Researcher: The target is a nuclear transport factor 2 family protein: MSLRGKKLVEEFYRLFSNEPKEATALLHPEVTLDWYSSTGYRKLNKTNLTDLIKEMNVSYESLRLETYKTIKEDQNVVIYFSYYVKTIENPEEELPFGDFMVIWELKENLLYKGSQISQLPH

The starting binder is an antibody Fv: VH: QVQLVQSGAEVKKPGASVKVSCKASGYISDSESMHWVRQAPGQGLEWMGNIYMYLPFKKYAPRLQDRVTMTRDTSTSTVYMELSSLRSEDTAVYYCARQSFGTPAYWGQGTTVTVSS VL: DVVMTQSPLSLPVTLGQPASISCKSSQSYVSKKGYTSLNWFQQRPGQSPRRLIYEVSKRDSGVPDRFSGSGSGTDFTLKISRVEAEDVGVYYCMQRVGTISTFGQGTRLEIK

This is the structural model for those sequences.
Amino acid sequence: MSLRGKKLVEEFYRLFSNEPKEATALLHPEVTLDWYSSTGYRKLNKTNLTDLIKEMNVSYESLRLETYKTIKEDQNVVIYFSYYVKTIENPEEELPFGDFMVIWELKENLLYKGSQISQLPH
Amino acid sequence: QVQLVQSGAEVKKPGASVKVSCKASGYISDSESMHWVRQAPGQGLEWMGNIYMYLPFKKYAPRLQDRVTMTRDTSTSTVYMELSSLRSEDTAVYYCARQSFGTPAYWGQGTTVTVSS
Amino acid sequence: DVVMTQSPLSLPVTLGQPASISCKSSQSYVSKKGYTSLNWFQQRPGQSPRRLIYEVSKRDSGVPDRFSGSGSGTDFTLKISRVEAEDVGVYYCMQRVGTISTFGQGTRLEIK
């Protein structure tokens, strides 16, 4: 079924954690993500994003998002969440991985242009 | 495009300790772990352990865990490996490597540590 | 306790001919998410190691397509379809089982 707006973006992040192929199917072929993190800036394309999603799923025992807010205006969706991980090394303990705020421009009902700020947890 | 630059060669006596540094430049993924691997003269590679830059976890190879300590300094993007109670068989080139897809992918230039009396 | 056994340990090859290196693990391992962390590394004379292959068969960026990896369970293979002079060096397989990584003993490739 066709997801739109907020639900499309929320579904992408739900899939990110467990279903890499399905998550990447929600990315526009020309997707870009400008990512400003605590460690620097990176611009990702569809190939880079696909690799990142897969690498996160290979590298961690589990990934969990805690979404605080999702806001939509026109074709733009802002999502604010925290990521939590369990490492393969210590799978009994879930730890905060970082806090994220992302603006996604949608095009053709796909994630098209993202602007992301993230910060390591305090 | 990621570069890892390690500290210079060391000569040590048995019983001493050595601390090798590994500084990352360029983009560093928030999810990266850094590995240490050594290679004695004429020998193969031996994994020593890994440490996360931004998570409070590290793992040492069981054979070395009593003598190895890995630390990090996030402000300088640097990890450290310290090996104590040095023996002549610890003579080796010590490599750091950045993890990608769960294993060492991008390697530093290596640091020669010579343990001799 | 994982042991990675490579064969052959020394591999003289005629330039332009194929080469094949076997890696056998003492332990089959697939992660909870279905991944097999079997990797291949190249170390040219006087240089640091370079990863060629991860997850059994996936080439790293910049690795020539003449390198391919295959296998499953405990048996894995690295193939070079046409050996070039720059391929001289030592090749290591490595498996990650849980939190521990283990290298094979290495295969020295030389041009005869």
């Amino acid at each position: 079924m066709s997801l739109r707006g907020k639900k499309l973006v929320e579904e992408f992040y739900r899939l990110f954690s467990n279903e890499p192929k399905e998550a990447t199917a929600l990315l526009h072929p020309e997707v870009t993500l400008d990512w400003y993190s605590s460690t620097g800036y990176r611009k990702l394309n569809k190939t880079n994003l696909t690799d990142l999603i897969k690498e996160m799923n290979v590298s961690y025992e589990s990934l969990r998002l805690e979404t605080y807010k999702t806001i939509k205006e026109d074709q733009n969706v802002v999502i604010y969440f925290s990521y939590y991980v369990k490492t393969i090394e210590n799978p009994e303990e879930e730890l905060p991985f970082g806090d994220f705020m992302v603006i996604w421009e949608l095009k053709e009902n796909l994630l098209y242009k993202g602007s992301q700020i993230s910060q390591l947890p305090h | 495009q990621v570069q890892l630059v390690q500290s210079g060669a060391e000569v040590k006596k048995p019983g001493a300790s050595v601390k090798v540094s590994c500084k990352a430049s360029g983009y560093i993924s928030d999810s990266e772990s850094m590995h240490w691997v050594r290679q004695a003269p004429g020998q193969g590679l031996e994994w020593m352990g890994n440490i996360y830059m931004y998570l409070p976890f590290k793992k040492y190879a069981p054979r070395l865990q009593d003598r190895v300590t890995m630390t990090r300094d996030t402000s300088t993007s640097t990890v450290y490996m310290e090996l104590s109670s040095l023996r002549s068989e610890d003579t080796a080139v010590y490599y750091c490597a950045r993890q990608s897809f769960g294993t060492p992918a991008y390697w530093g230039q290596g640091t020669t540590v010579t343990v001799s009396s | 306790d994982v042991v990675m056994t490579q064969s052959p340990l020394s591999l003289p090859v005629t330039l332009g001919q194929p080469a094949s290196i076997s890696c056998k693990s003492s332990q089959s391992y697939v992660s909870k998410k279905g991944y097999t962390s079997l990797n291949w590394f190249q170390q040219r004379p006087g240089q640091s190691p370079r990863r060629l292959i991860y997850e059994v068969s996936k080439r790293d960026s910049g690795v020539p397509d003449r390198f391919s990896g295959s296998g499953s369970g405990t048996d894995f293979t690295l193939k070079i379809s046409r050996v070039e002079a720059e391929d001289v060096g030592v090749y290591y397989c490595m498996q990650r089982v849980g939190t521990i990584s283990t290298f094979g003993q290495g295969t020295r490739l030389e041009i005869k």

Where do they meet?

Modeller: With each chain numbered sequentially, heavy CDR1 lies by target Thr39, Arg42 and Phe97, and heavy CDR2 covers target Val85, Thr87, Glu89, Leu95 and Leu120. Heavy CDR3 meets the target helix around Glu55, while the light chain reaches target Val58, Glu61 and Glu89. All structures and binding effects here are inferred by computation, not observed.

Researcher: Does heavy Y54L strengthen the binder's hold?

Modeller: No, predicted binding gets weaker. Heavy Tyr54, in CDR2, rests against target Thr39 and Leu120. The leucine mutant cannot be placed reliably, so its contacts are unknown, but it may miss the ring's broad surface.

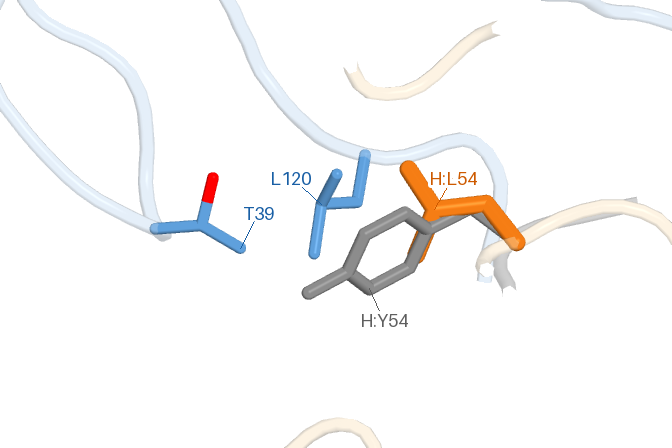
Heavy Y54L, with the old side chain gray, the new one orange, and target Thr39 and Leu120 blue. These views use one predicted model apiece and draw its polar contacts as dashes; the description keeps to bonds found in a majority of the models.

Researcher: Following light K58Q, how does binding compare with the start?

Modeller: It is predicted to be comparable. Neither lysine nor glutamine at this CDR2 position keeps a lasting contact with the target, so the starting design stays.

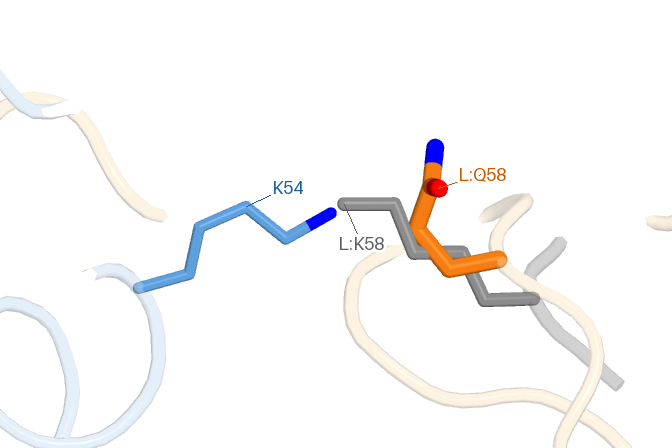
Light K58Q with target Lys54.

Researcher: Is heavy S100I an upgrade?

Modeller: No, it is modelled as a sideways move. Serine in this CDR3 position only grazes target Glu55, and the larger, hydrophobic isoleucine does no more.

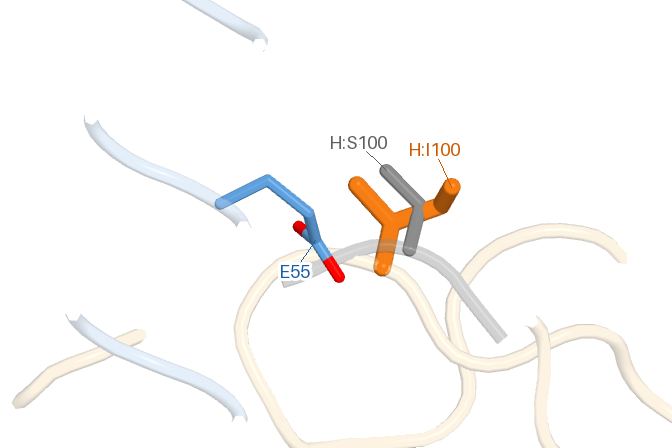
Heavy S100I with target Glu55.

Researcher: What is the verdict on heavy Y27Q: tighter, looser or the same?

Modeller: The same, by prediction. Tyrosine and glutamine both lie against target Arg42, suggesting that this CDR1 contact does not need a ring.

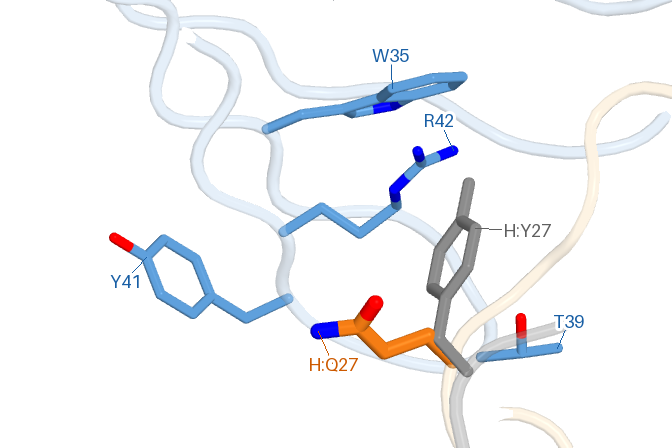
Heavy Y27Q with target Trp35, Thr39, Tyr41 and Arg42.

Researcher: Does heavy D30Q strengthen binding?

Modeller: Yes, predicted binding strengthens, making this the best design so far. The CDR1 aspartate hydrogen-bonds to target Thr39, whereas glutamine settles against target Phe97 and Leu120. A longer, neutral side chain probably suits that hydrophobic patch better than a carboxylate. The pose also moves: light Arg96 gains packing against target Glu89, while heavy Phe101 loses its packing against target Lys54 and Glu55.

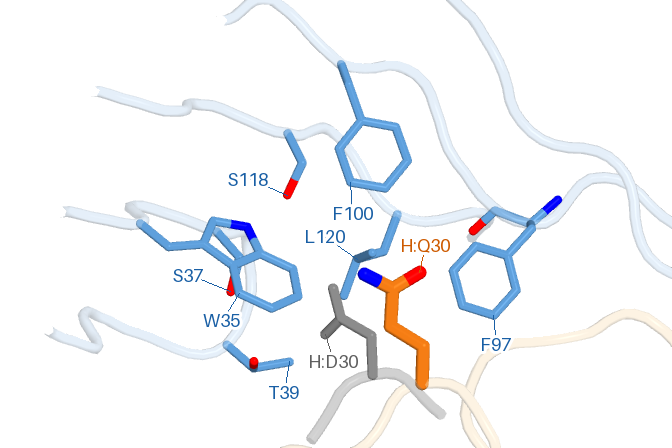
Heavy D30Q with target residues including Thr39, Phe97 and Leu120.

Researcher: Following heavy Q30I, how does the mutant compare with that new best?

Modeller: It is expected to bind comparably. Isoleucine keeps the contacts with target Phe97 and Leu120 and adds target Met56 as the pose adjusts. The patch seems to accept either uncharged side chain, and glutamine stays.

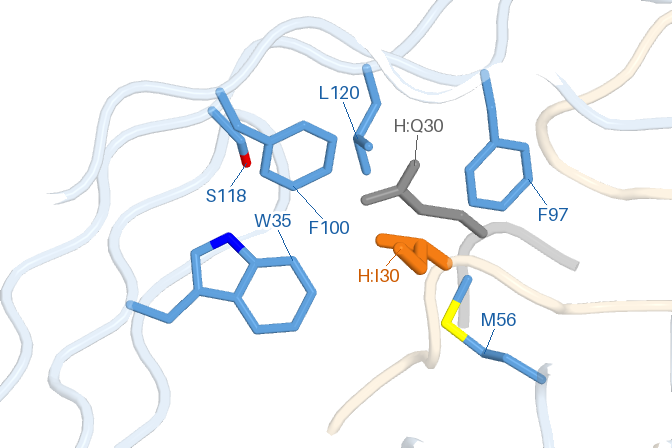
Heavy Q30I with target residues including Met56, Phe97 and Leu120.

Researcher: Is heavy L55Y an upgrade over the best design so far?

Modeller: No, a sideways move is predicted. This CDR2 leucine nestles among target Val85, Leu95 and Phe97. In a shifted pose, tyrosine keeps the first two and trades the third for target Thr87, apparently an even exchange.

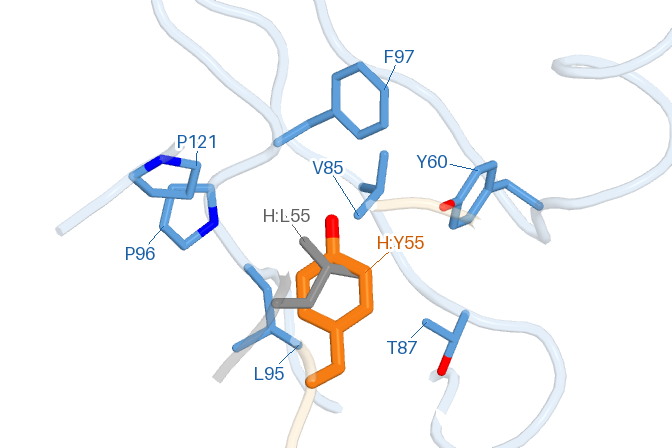
Heavy L55Y with target residues including Val85, Thr87, Leu95 and Phe97.

Researcher: And heavy L55S: tighter, looser or the same?

Modeller: Looser, by prediction. No dependable pose emerges to show what becomes of leucine's contacts. Since tyrosine is tolerated and small, polar serine is not, this hydrophobic part of the target probably needs a bulky side chain to cover it.

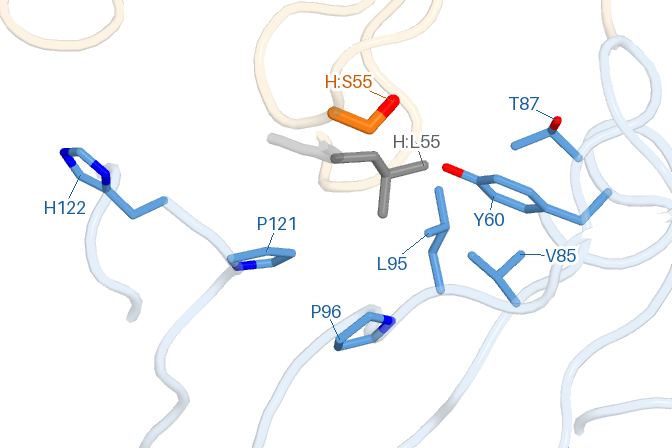
Heavy L55S with target residues including Val85, Thr87 and Leu95.

Researcher: Does light K32S strengthen the hold?

Modeller: No, computed binding stays roughly where it is. In the best design so far, this CDR1 lysine forms a salt bridge with target Glu92. Serine instead hydrogen-bonds to target Glu61 as the binder repositions, which may offset the lost charge pair.

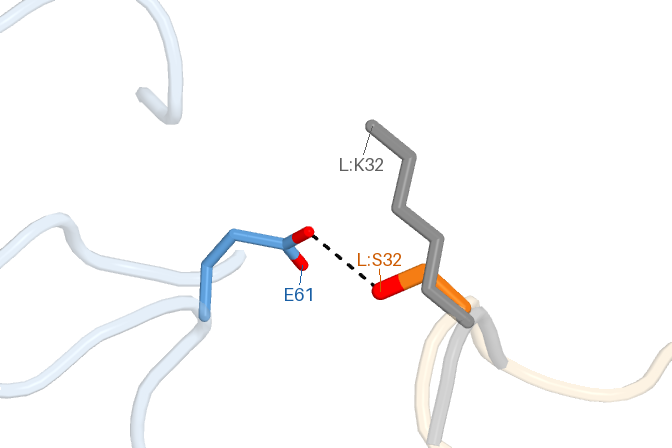
Light K32S with target Glu61, the old binder laid onto the new pose.

Researcher: Following heavy Y54E, how does binding compare?

Modeller: It is predicted to be worse. Glutamate still touches target Thr39 and Leu120, as tyrosine does, so the contacts alone do not explain the drop. With leucine also falling short, a preference for the aromatic ring is plausible.

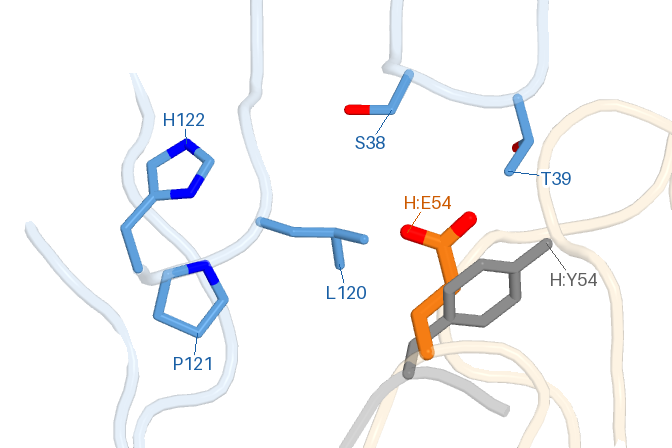
Heavy Y54E with target residues including Thr39 and Leu120.

Researcher: Is heavy F57H an upgrade?

Modeller: Yes, it is a predicted upgrade, and it joins heavy D30Q in the best design so far. Just before this replacement, the CDR2 phenylalanine leans only on target Asn90. Histidine fits against target Thr87, Asn90 and Leu95, and hydrogen-bonds to target Thr87 and Glu93. A ring with polar nitrogens likely suits this partly polar surface. The pose shifts too, bringing heavy Phe101 back against target Lys54 and Glu55.

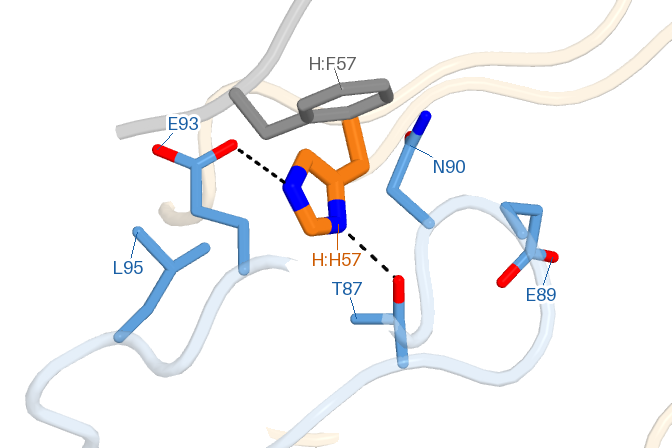
Heavy F57H with target residues including Thr87, Asn90, Glu93 and Leu95.

Researcher: What is the verdict on light K32D?

Modeller: Modelled binding is about the same. The lysine now pairs with target Glu61, and aspartate puts a negative charge beside that glutamate. Repulsion would ordinarily be a concern, so the result suggests that this salt bridge contributes little.

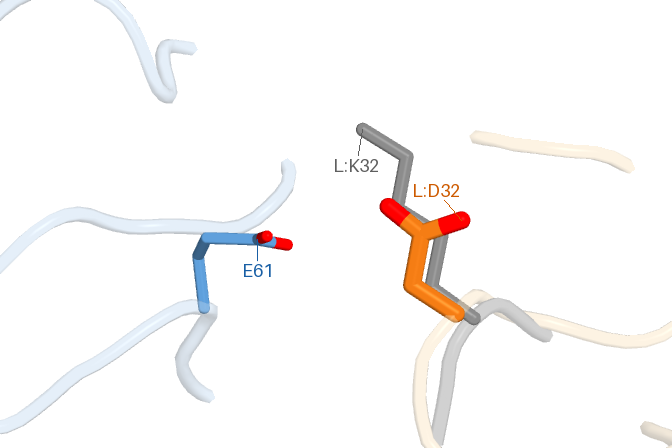
Light K32D with target Glu61.

Researcher: Does heavy S100R strengthen binding?

Modeller: Yes, it is predicted to, and the replacement is carried forward. Serine brushes target Glu55, while arginine reaches both target Asp51 and Glu55, though only lightly. Because isoleucine brings no gain here, positive charge near these acidic helix residues is a likelier cause than bulk alone. Elsewhere, hydrogen bonds appear from heavy Gln99 to target Ser59 and from light Tyr35 to target Asn57, while the heavy Ile28 backbone loses its bond to target Thr39.

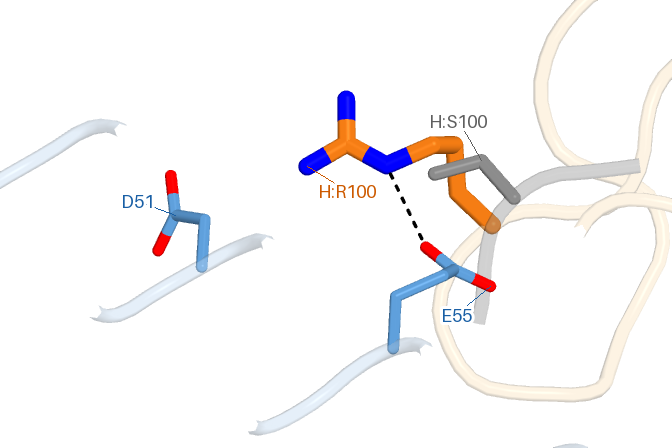
Heavy S100R with target Asp51 and Glu55.

Researcher: Following heavy S33Q, how does the mutant compare?

Modeller: It is computed to bind better and becomes the best design so far. The CDR1 serine has no stable partner on the target, whereas glutamine hydrogen-bonds to target Ser59, presumably thanks to its longer reach. Heavy Ile28 regains its backbone bond to target Thr39 and heavy Gln99 bonds to target Glu55, although heavy Gln30 and Ser31 give up contacts with target Tyr60.

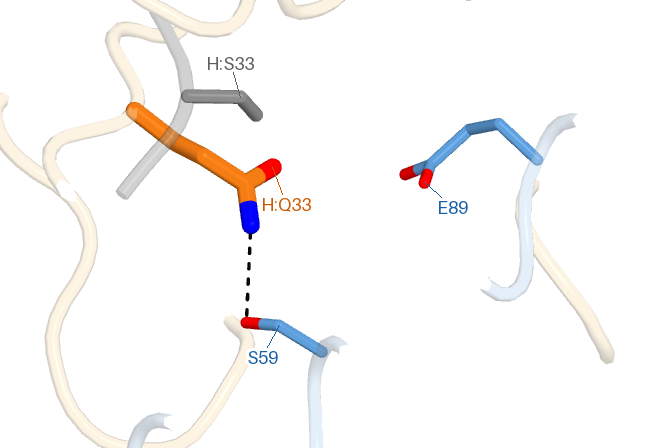
Heavy S33Q with target Ser59 and Glu89.

Researcher: Is light K32H an upgrade?

Modeller: No, the prediction is a sideways move, so lysine stays. Histidine exchanges the salt bridge with target Glu61 for a hydrogen bond. As with serine and aspartate, the choice of side chain here seems to matter little.

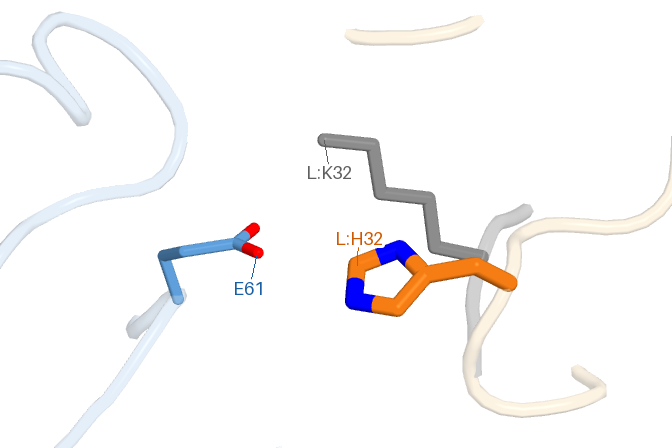
Light K32H with target Glu61.

Researcher: Which design ranks best overall?

Modeller: The one carrying heavy D30Q/S33Q/F57H/S100R: VH: QVQLVQSGAEVKKPGASVKVSCKASGYISQSEQMHWVRQAPGQGLEWMGNIYMYLPHKKYAPRLQDRVTMTRDTSTSTVYMELSSLRSEDTAVYYCARQRFGTPAYWGQGTTVTVSS VL: DVVMTQSPLSLPVTLGQPASISCKSSQSYVSKKGYTSLNWFQQRPGQSPRRLIYEVSKRDSGVPDRFSGSGSGTDFTLKISRVEAEDVGVYYCMQRVGTISTFGQGTRLEIK

It is predicted to bind far better than the start, and its interface is modelled with confidence. In this complex, heavy Arg100 forms a salt bridge with target Asp51, and heavy Gln30 hydrogen-bonds to the backbone of target Phe97.

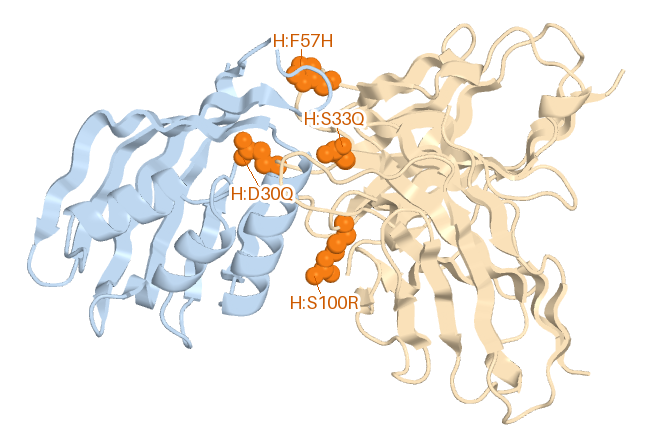
The whole final complex, with the target pale blue, the binder pale orange and side chains that differ from the start as orange spheres.

Researcher: What does this target want from a binder?

Modeller: The predictions favor heavy-chain coverage of its hydrophobic surface: uncharged glutamine or isoleucine at heavy 30 against target Phe97 and Leu120, tyrosine at heavy 54, and bulky leucine or tyrosine at heavy 55 against target Val85. Around that surface they favor matched polar groups: histidine at heavy 57 for target Thr87, glutamine at heavy 33 for target Ser59, and arginine at heavy 100 for target Asp51.

Heavy 27, light 32 and light 58 appear indifferent to the replacements tried. The predictions argue against aspartate at heavy 30, leucine or glutamate at heavy 54, and shrinking heavy 55 to serine.